# Reading a minibinder's interface with a PIN domain protein

## The sequences and the site

The target is a PIN domain-containing protein from unclassified Acidobacteriota, possibly one domain of a longer chain: MADASGGARGGNLCHEIYGLAAISLWEVAKKVRLEKLLLPKDLPGWFADALAPTIEVLPMTAQVVTDAMRLPEFPNRDPADELIVASARVHKLILVTTDAKLKDYHHARVHYFKPALRAKRT

The starting design is a 64-residue minibinder: QKYIINGFDDDDDTVVQFFYKKDDGKYLSFLIYDTENGEIWRTYVSIDDPDDVKEEFVGTYKNQ

In silico complex, binder last:
């Protein structure tokens, strides 16, 4: 498929679309600017690679913001976390996260996992 | 069915590159950048079992 409309590899792909809250793009850019995160290429190039056609960036709508301000028993006050969780709730999505603070938040559907990055093969 | 991905660790040791490749319907996969040693890993996490995590080394992006 030469058409970039899906990076779609024909009918092989297409049914699973993953959401990404728009605030997550800002978080990456901010950490790079603050030198807390080093990437293998500049931000535009990295975003082009990272936002594969199966990633849908979800906008910060009035509904999402309203839900973010009404999250029951939310365990922290990080605005990005509030917006991400609210995006998941409003869109009825499962939140996939490595953030241990969210793993027991029962007012959203959370799929928490712990990455095992420190297990080197050398 | 859609998932929303948030893979940032609050300690800034890890960045999850947001992408999808579904392997036979049982795993989500994404690239994870280890910022301490410049290693890139592909991580697979089971849709059904969060303790079922597999990883494979992909390469490096910056010598530390």
């Amino acid at each position: 498929m030469a058409d970039a409309s899906g990076g779609a590899r024909g009918g092989n792909l297409c049914h699973e679309i993953y959401g990404l809250a728009a605030i997550s793009l800002w978080e990456v850019a901010k950490k790079v600017r603050l030198e807390k995160l080093l990437l293998p290429k500049d931000l535009p190039g990295w975003f082009a690679d990272a936002l594969a056609p199966t990633i849908e960036v979800l906008p910060m709508t009035a509904q999402v913001v309203t839900d973010a301000m009404r999250l029951p028993e939310f365990p922290n006050r990080d605005p990005a976390d509030e917006l991400i969780v609210a995006s998941a709730r409003v869109h009825k999505l499962i939140l996939v996260t490595t953030d241990a603070k969210l793993k027991d938040y029962h007012h959203a559907r959370v799929h928490y996992f712990k990455p095992a990055l420190r297990a080197k093969r050398t | 069915q859609k998932y929303i991905i948030n893979g940032f660790d609050d300690d800034d040791d890890t960045v999850v590159q947001f992408f999808y490749k579904k392997d036979d319907g049982k795993y989500l996969s994404f690239l994870i950048y280890d910022t301490e040693n410049g290693e890139i890993w592909r991580t697979y996490v089971s849709i059904d079992d969060p303790d079922d995590v597999k990883e494979e080394f992909v390469g490096t992006y910056k010598n530390q």

The site on the target includes strand segments at I17–A21, I94–T97 and H111–F113, helical residues such as V28, K31 and W46, the K36–D42 loop and the C-terminal tail. Every structure and binding outcome here is a prediction from modeling, and none is measured.

Each step makes substitutions in the binder and compares the variant with the working design, the best one so far. The starting design has no reliably modeled position on the target.

## The binder's strands and loops

Step 1. Where does F8L+Y33D+S46A land relative to the working design?

Result: Below it in predicted binding. A loop aromatic shrinks, a strand 3 aromatic becomes acidic, and strand 4 loses a hydroxyl. Neither design docks reliably, so contacts cannot explain the drop.

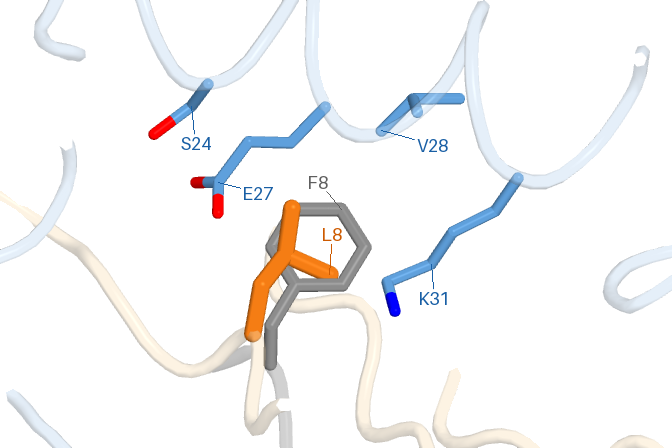
Binder F8L near target S24, E27, V28 and K31, with the old side chain in gray, the new in orange and target residues in blue. These views use one predicted model apiece and draw its polar contacts as dashes; the text counts only contacts that most of the models share.

Step 2. Does F18I+L28K render the binder less effective?

Result: Yes, it is predicted to be less effective. Strand 2 loses a ring, and strand 3 trades a hydrophobic side chain for a charge. Either could cost nonpolar contact, but the placement is too uncertain to tell.

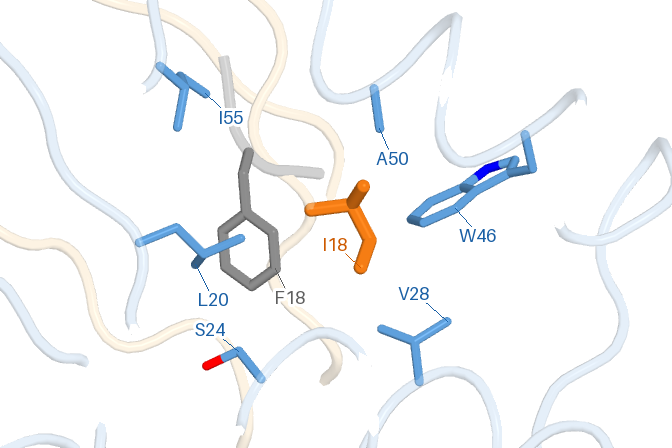
Binder F18I with target L20, S24, V28, W46, A50 and I55.

Step 3. How should F18N+F30Y+P50E be ranked against the working design?

Result: Below it in modeled binding. All three substitutions add polarity, in strand 2, strand 3 and a loop. No trustworthy complex shows which one matters.

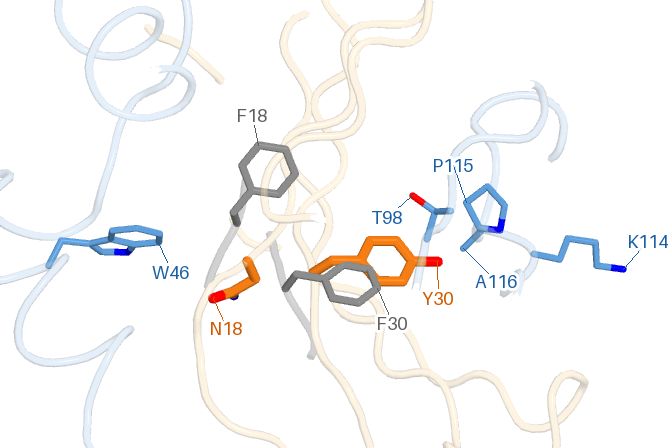
Binder F18N+F30Y, with the old binder laid onto the new pose, near target W46, T98, K114, P115 and A116.

Step 4. Where does K2Y+S46L land?

Result: Below the working design in predicted binding. Strands 1 and 4 become more hydrophobic, yet the binder still finds no definite position, leaving the cause open.

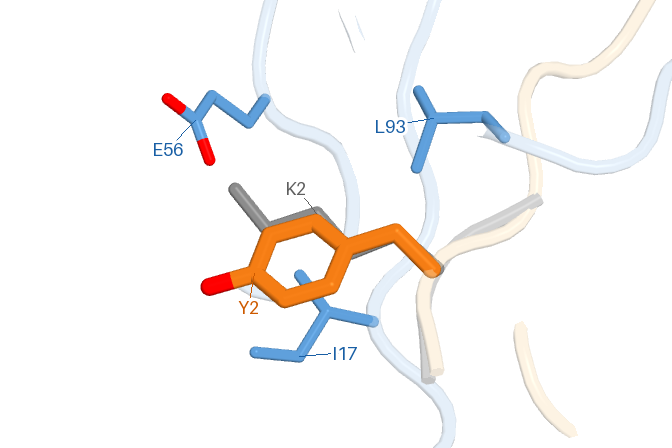
Binder K2Y beside target I17, E56 and L93.

Step 5. Does F8M+Y33V+E36S make the binder less effective?

Result: No, it is predicted to be about equally effective, and it is set aside. Two aromatics and a loop charge go. With docking still uncertain, the tie says little about their roles.

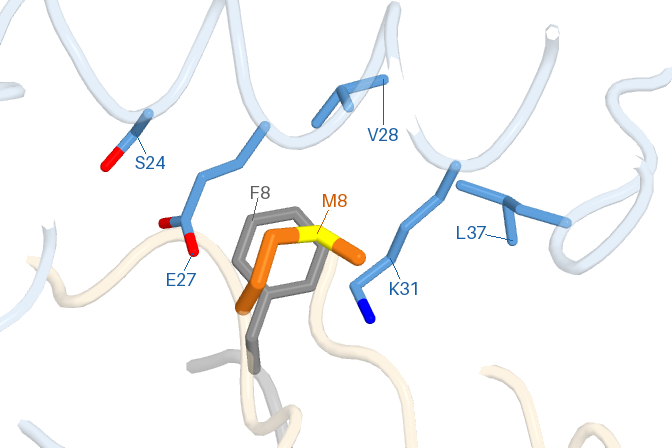
Binder F8M with target S24, E27, V28, K31 and L37.

Step 6. How does I4V+Y20W rank?

Result: About level in predicted binding, so the working design stays. This variant does have readable contacts. Binder V4, in strand 1, rests against target A88, L93 and L95 and forms backbone hydrogen bonds with I94 and V96, as paired strands do. In a loop, binder W20 meets target T54. The parent offers no reliable contacts for comparison.

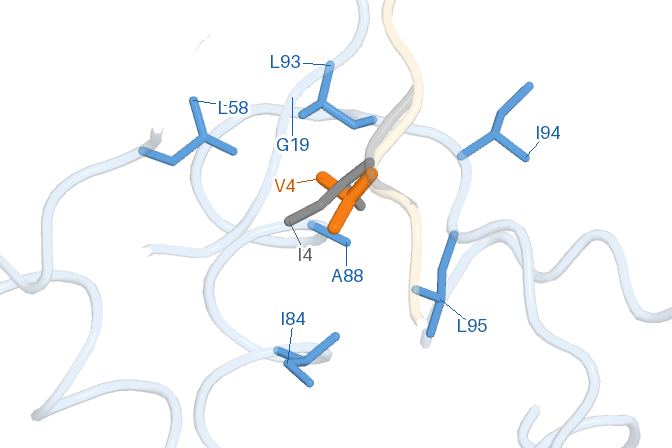
Binder I4V among target G19, L58, I84, A88, L93, I94 and L95.

Step 7. Where does D49K land?

Result: On par in computed binding, and it is not kept. The new loop lysine has no lasting contact with the target, which may be why reversing the charge matters little.

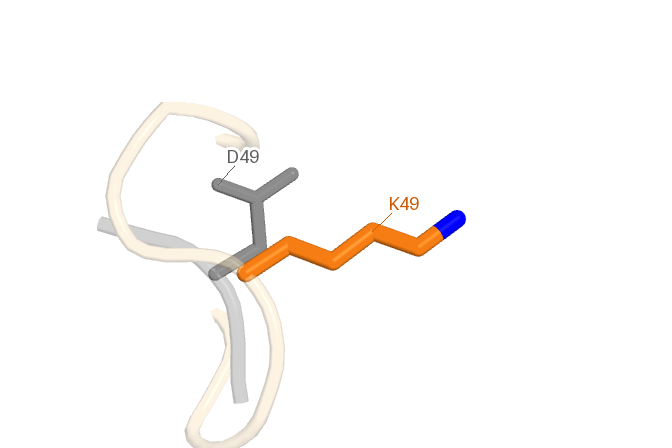
Binder D49K, with no target residue close enough to draw.

Step 8. Does K2W+Y33W render the binder less effective?

Result: Yes, its predicted binding is weaker. Tryptophans in strands 1 and 3 offer broad surfaces but need room. The model cannot place this variant reliably, so crowding is only a guess.

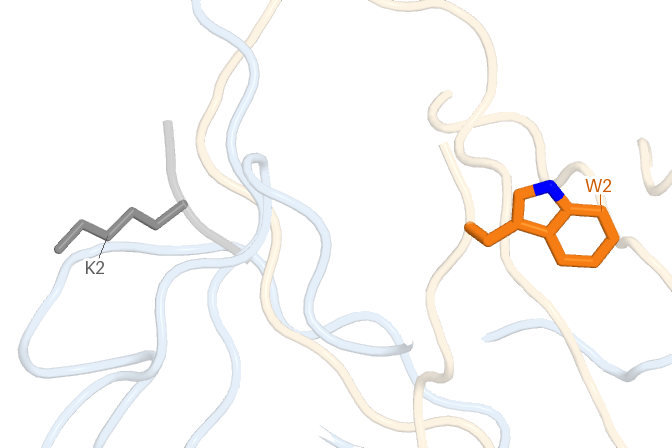
Binder K2W, with the old binder laid onto the new pose and no target residue close enough to draw.

Step 9. How should Y33I+Y61F be ranked?

Result: Below the working design in modeled binding. Strand 3 and the last loop each lose a tyrosine hydroxyl, and position 33 also loses its ring. There are no dependable contacts to separate these effects.

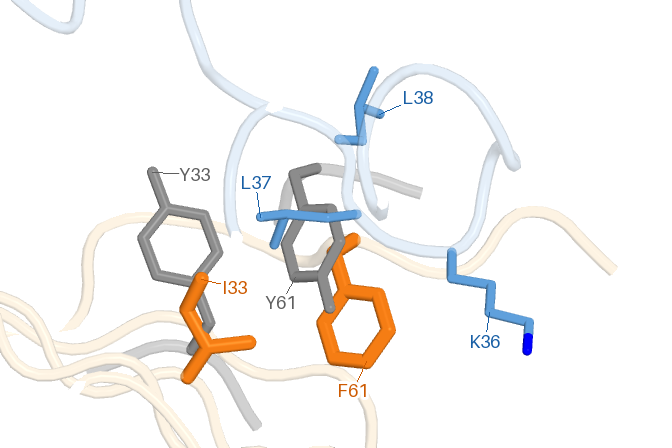
Binder Y33I+Y61F, with the old binder laid onto the new pose, near target K36, L37 and L38.

## The target's tail and L38 loop

Step 10. Where does E55S land relative to the working design?

Result: Above it in predicted binding, and it becomes the working design. The binder now has a defined position, with S55 in strand 5 grazing target A116 and L117. A shorter side chain may fit more easily beside the tail, though such light contact hardly explains the gain.

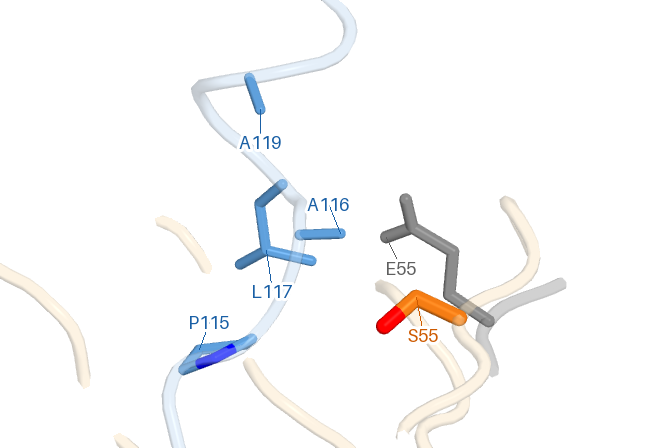
Binder E55S beside target P115, A116, L117 and A119.

Step 11. Does K2R+G38L make the binder less effective?

Result: No, it is predicted to be more effective, and both substitutions carry forward. Binder R2 keeps the lysine's backbone hydrogen bond to target I94. In strand 4, binder G38 has no persistent partner, whereas its leucine replacement lies against the target's own L38. Binder F18 also gains target L20 and V28. Added hydrophobic contact is a plausible cause, but neither substitution is tested alone.

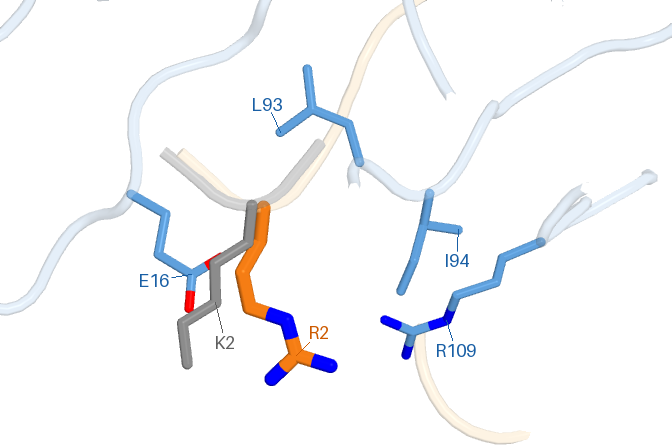
Binder K2R with target E16, L93, I94 and R109.

Step 12. How does N37D rank?

Result: Level in predicted binding, so it is not adopted. This binder loop residue gives up contact with target R118 for a salt bridge to R121, and binder F19 gains target I55. Meanwhile binder E39 loses its salt bridge to target R118. One ion pair seems simply to replace another.

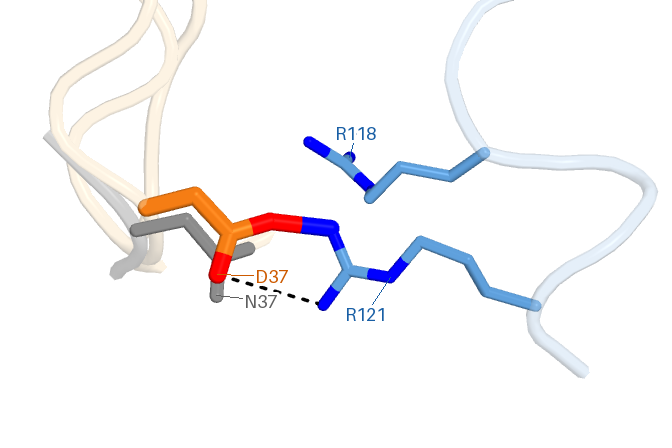
Binder N37D near target R118 and R121.

Step 13. Where does F18I+N37W land?

Result: On par in modeled binding, leaving the working design unchanged. Binder F18 touches target L20, V28, W46, A50 and L51, while the smaller isoleucine keeps only W46. Binder position 37 shifts from target R118 to R121, and binder K21 loses target Y18. The tryptophan might offset these losses, or the phenylalanine may matter less than its contacts suggest.

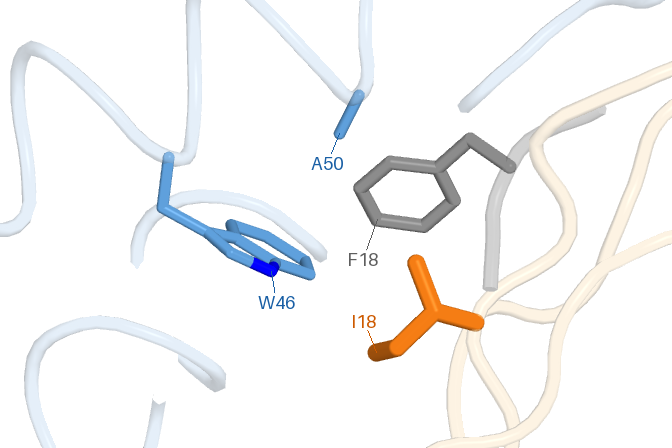
Binder F18I, with the old binder laid onto the new pose, beside target W46 and A50.

Step 14. Does F19L+S55D+N63I render the binder less effective?

Result: No, predicted binding is about equal, and the variant is left behind. Binder S55 by now hydrogen bonds to the backbone of target A116 and touches L117, while aspartate bonds to the backbone of both. Binder position 19 trades faint contact with target Y18 and I55 for faint contact with A52, and position 63 stays against target L38.

Elsewhere, binder T14, V15 and Q17 gain target R118, W46 and A50, respectively, as binder F18 loses target V28, W46 and A50. The gains and losses may cancel.

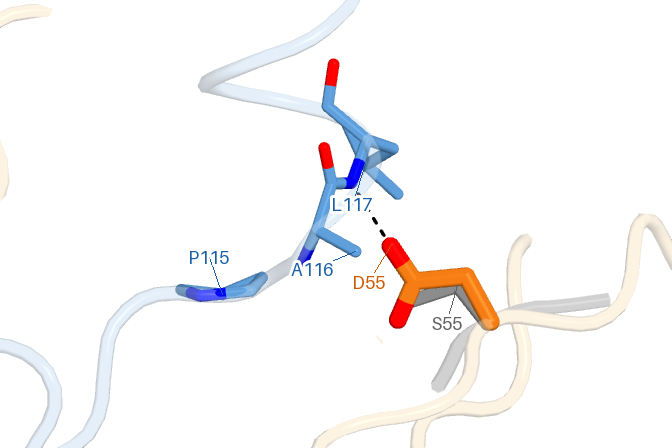
Binder S55D with target P115, A116 and L117.

Step 15. How should S55V be ranked?

Result: Level in computed binding, so serine stays. Valine gives up the hydrogen bond to target A116 and the contact with L117, meeting P115 instead. Binder F18 loses target L20 and V28 but gains D49, while binder Q1 and F19 gain target R109 and I55, respectively. The serine's hydrogen bond thus appears dispensable. Serine, aspartate and valine are all shorter than the original glutamate, so size may matter most here.

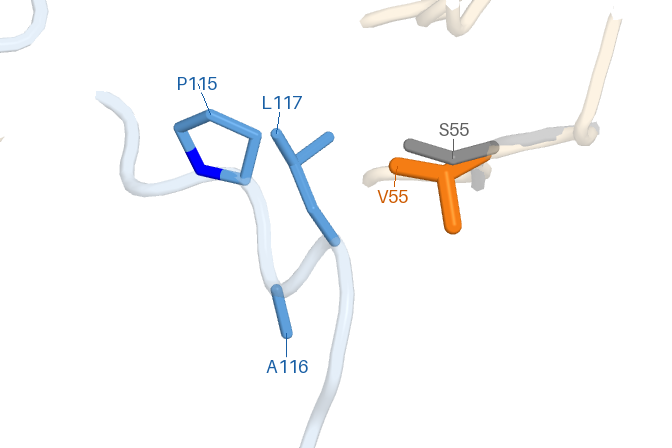
Binder S55V beside target P115, A116 and L117.

## The binder's first loop and the interface rim

Step 16. Where does G7P+T43V land relative to the working design?

Result: Far above it in predicted binding, and both substitutions are kept. In the loop after strand 1, binder G7 only brushes target S24, whereas proline sits against L20 and S24. Binder position 43, in strand 4, remains in slight contact with target F113 and L117. Binder F19 gains target I55, while binder I4 and L28 lose target S87 and Y18, respectively.

Proline may both fill space and stiffen the loop, and valine suits a strand. The contacts point toward proline, but this pair cannot establish the credit.

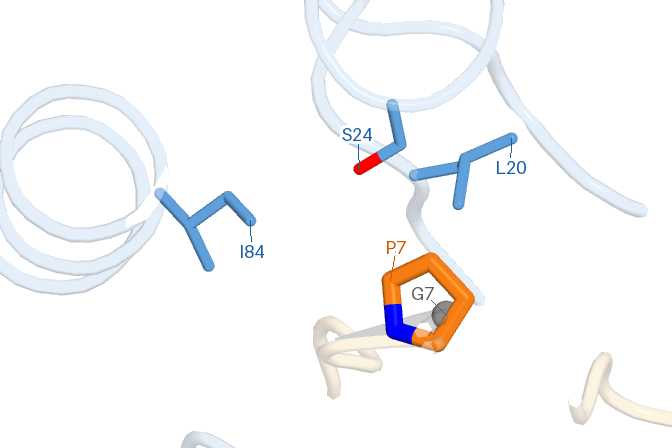
Binder G7P with target L20, S24 and I84.

Step 17. Does I47Y+Y61V make the binder less effective?

Result: Yes, it is predicted to be far less effective. Binder I47, in a loop, skims target H111, while tyrosine there hydrogen bonds to E16 and Y18. Binder V61 still touches target L38, L39 and P40 but lacks Y61's hydrogen bond to the L38 backbone.

Farther off, binder I4 exchanges target A21 for S87, and binder L28 and Y33 gain target Y18 and W46, respectively. Binder P7 loses target L20, and binder D13 loses its salt bridge to target K31. Such scattered changes suggest a shift in the binder's seating, which either substitution could cause.

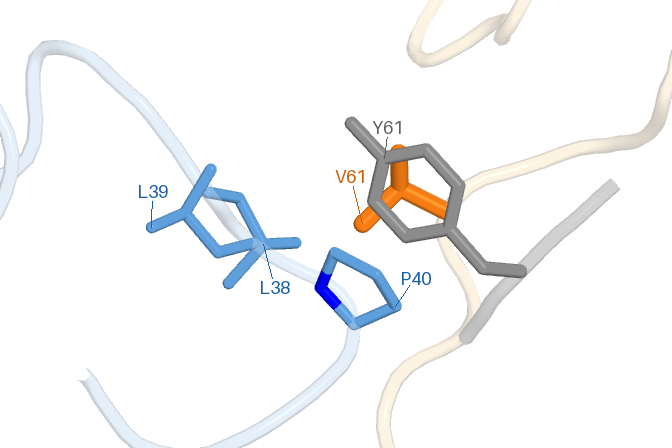
Binder Y61V against target L38, L39 and P40.

Step 18. How does F8Y+N63L rank?

Result: Below the working design in modeled binding. Binder F8 lies against target E27, V28 and K31, and tyrosine loses V28. Binder L63 meets target L38 more fully than asparagine does. Binder D10, Q17 and F18 also lose their links to target D99, T98 and V28, respectively. The added hydroxyl may suit this partly nonpolar surface poorly, although leucine could share the blame.

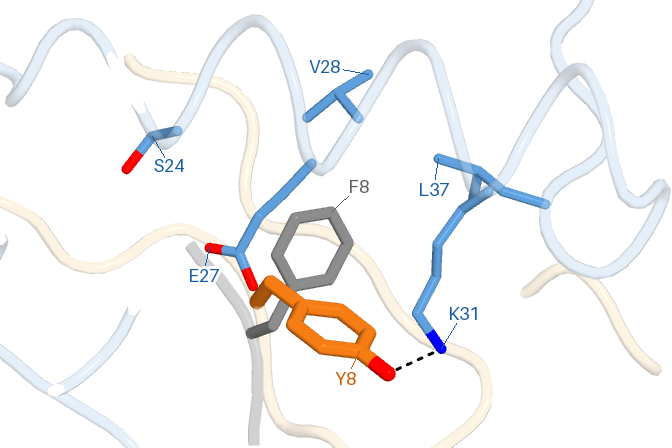
Binder F8Y with target S24, E27, V28, K31 and L37.

Step 19. Where does Q17K+K54I+N63K land?

Result: Above the working design in predicted binding, and all three carry forward. In strand 2, binder K17 keeps the glutamine's hydrogen bond to target T98 and also lies against that residue. Binder K63 turns a glancing contact with target L38 into a fuller one, while position 54 has no consistent partner before or after.

Binder I5 gains target V96, and binder D9 gains a hydrogen bond to the backbone of target D99, as binder D10 loses side-chain contact there. Lysine's long hydrocarbon stem may help at both 17 and 63, but no substitution is isolated.

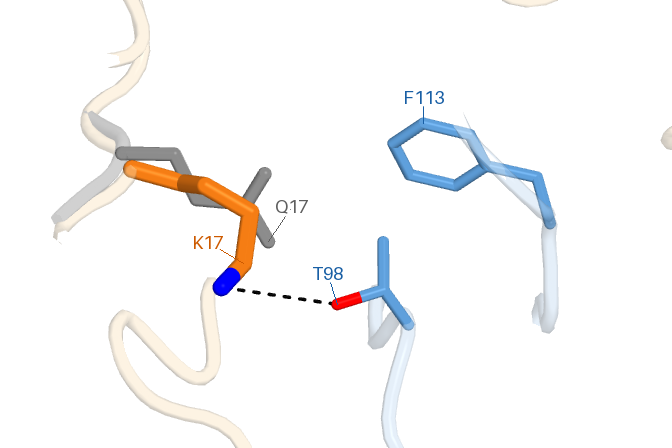
Binder Q17K near target T98 and F113.

## The whole interface

The best design overall carries K2R+G7P+Q17K+G38L+T43V+K54I+E55S+N63K. It has a confidently modeled interface and is predicted to bind far better than the start.

Its sequence is: QRYIINPFDDDDDTVVKFFYKKDDGKYLSFLIYDTENLEIWRVYVSIDDPDDVISEFVGTYKKQ

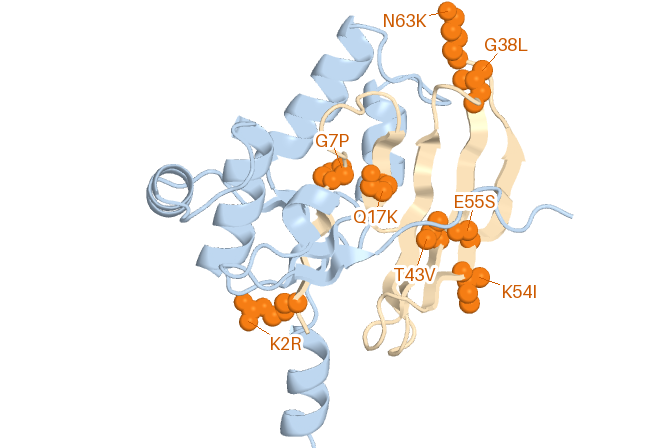
The final complex, with the target in pale blue, the binder in pale orange and side chains that differ from the start as orange spheres.

What does this target want from a binder? The predictions favor an edge strand, binder R2–N6, making backbone hydrogen bonds with target I17, G19, I94 and V96. An aliphatic side chain at binder position 4 fits against target A88, L93 and L95.

They also favor nonpolar cover for the neighboring surface. Binder P7 meets target L20 and S24, binder F8 meets target V28 and L37, and binder F18 spans target L20, V28, W46, A50 and L51, though its ring is not shown to be essential. Binder L38, Y61 and the stem of K63 gather around target L38. Binder F30, V45 and V53 cover target F113, and a short side chain at binder position 55 suits the tail.

Polar partners complete the modeled interface. Binder K17 hydrogen bonds to target T98, binder D10 and D13 pair with target K101 and K31, and binder D34 and E39 pair with target R118.

The predictions argue against glutamate at binder position 55 and, less specifically, against the pairs I47Y+Y61V and F8Y+N63L. Like charges also deserve caution: binder D10 sits near target D78 and D81, and binder D23 near target E16, though no step tests whether relieving them helps.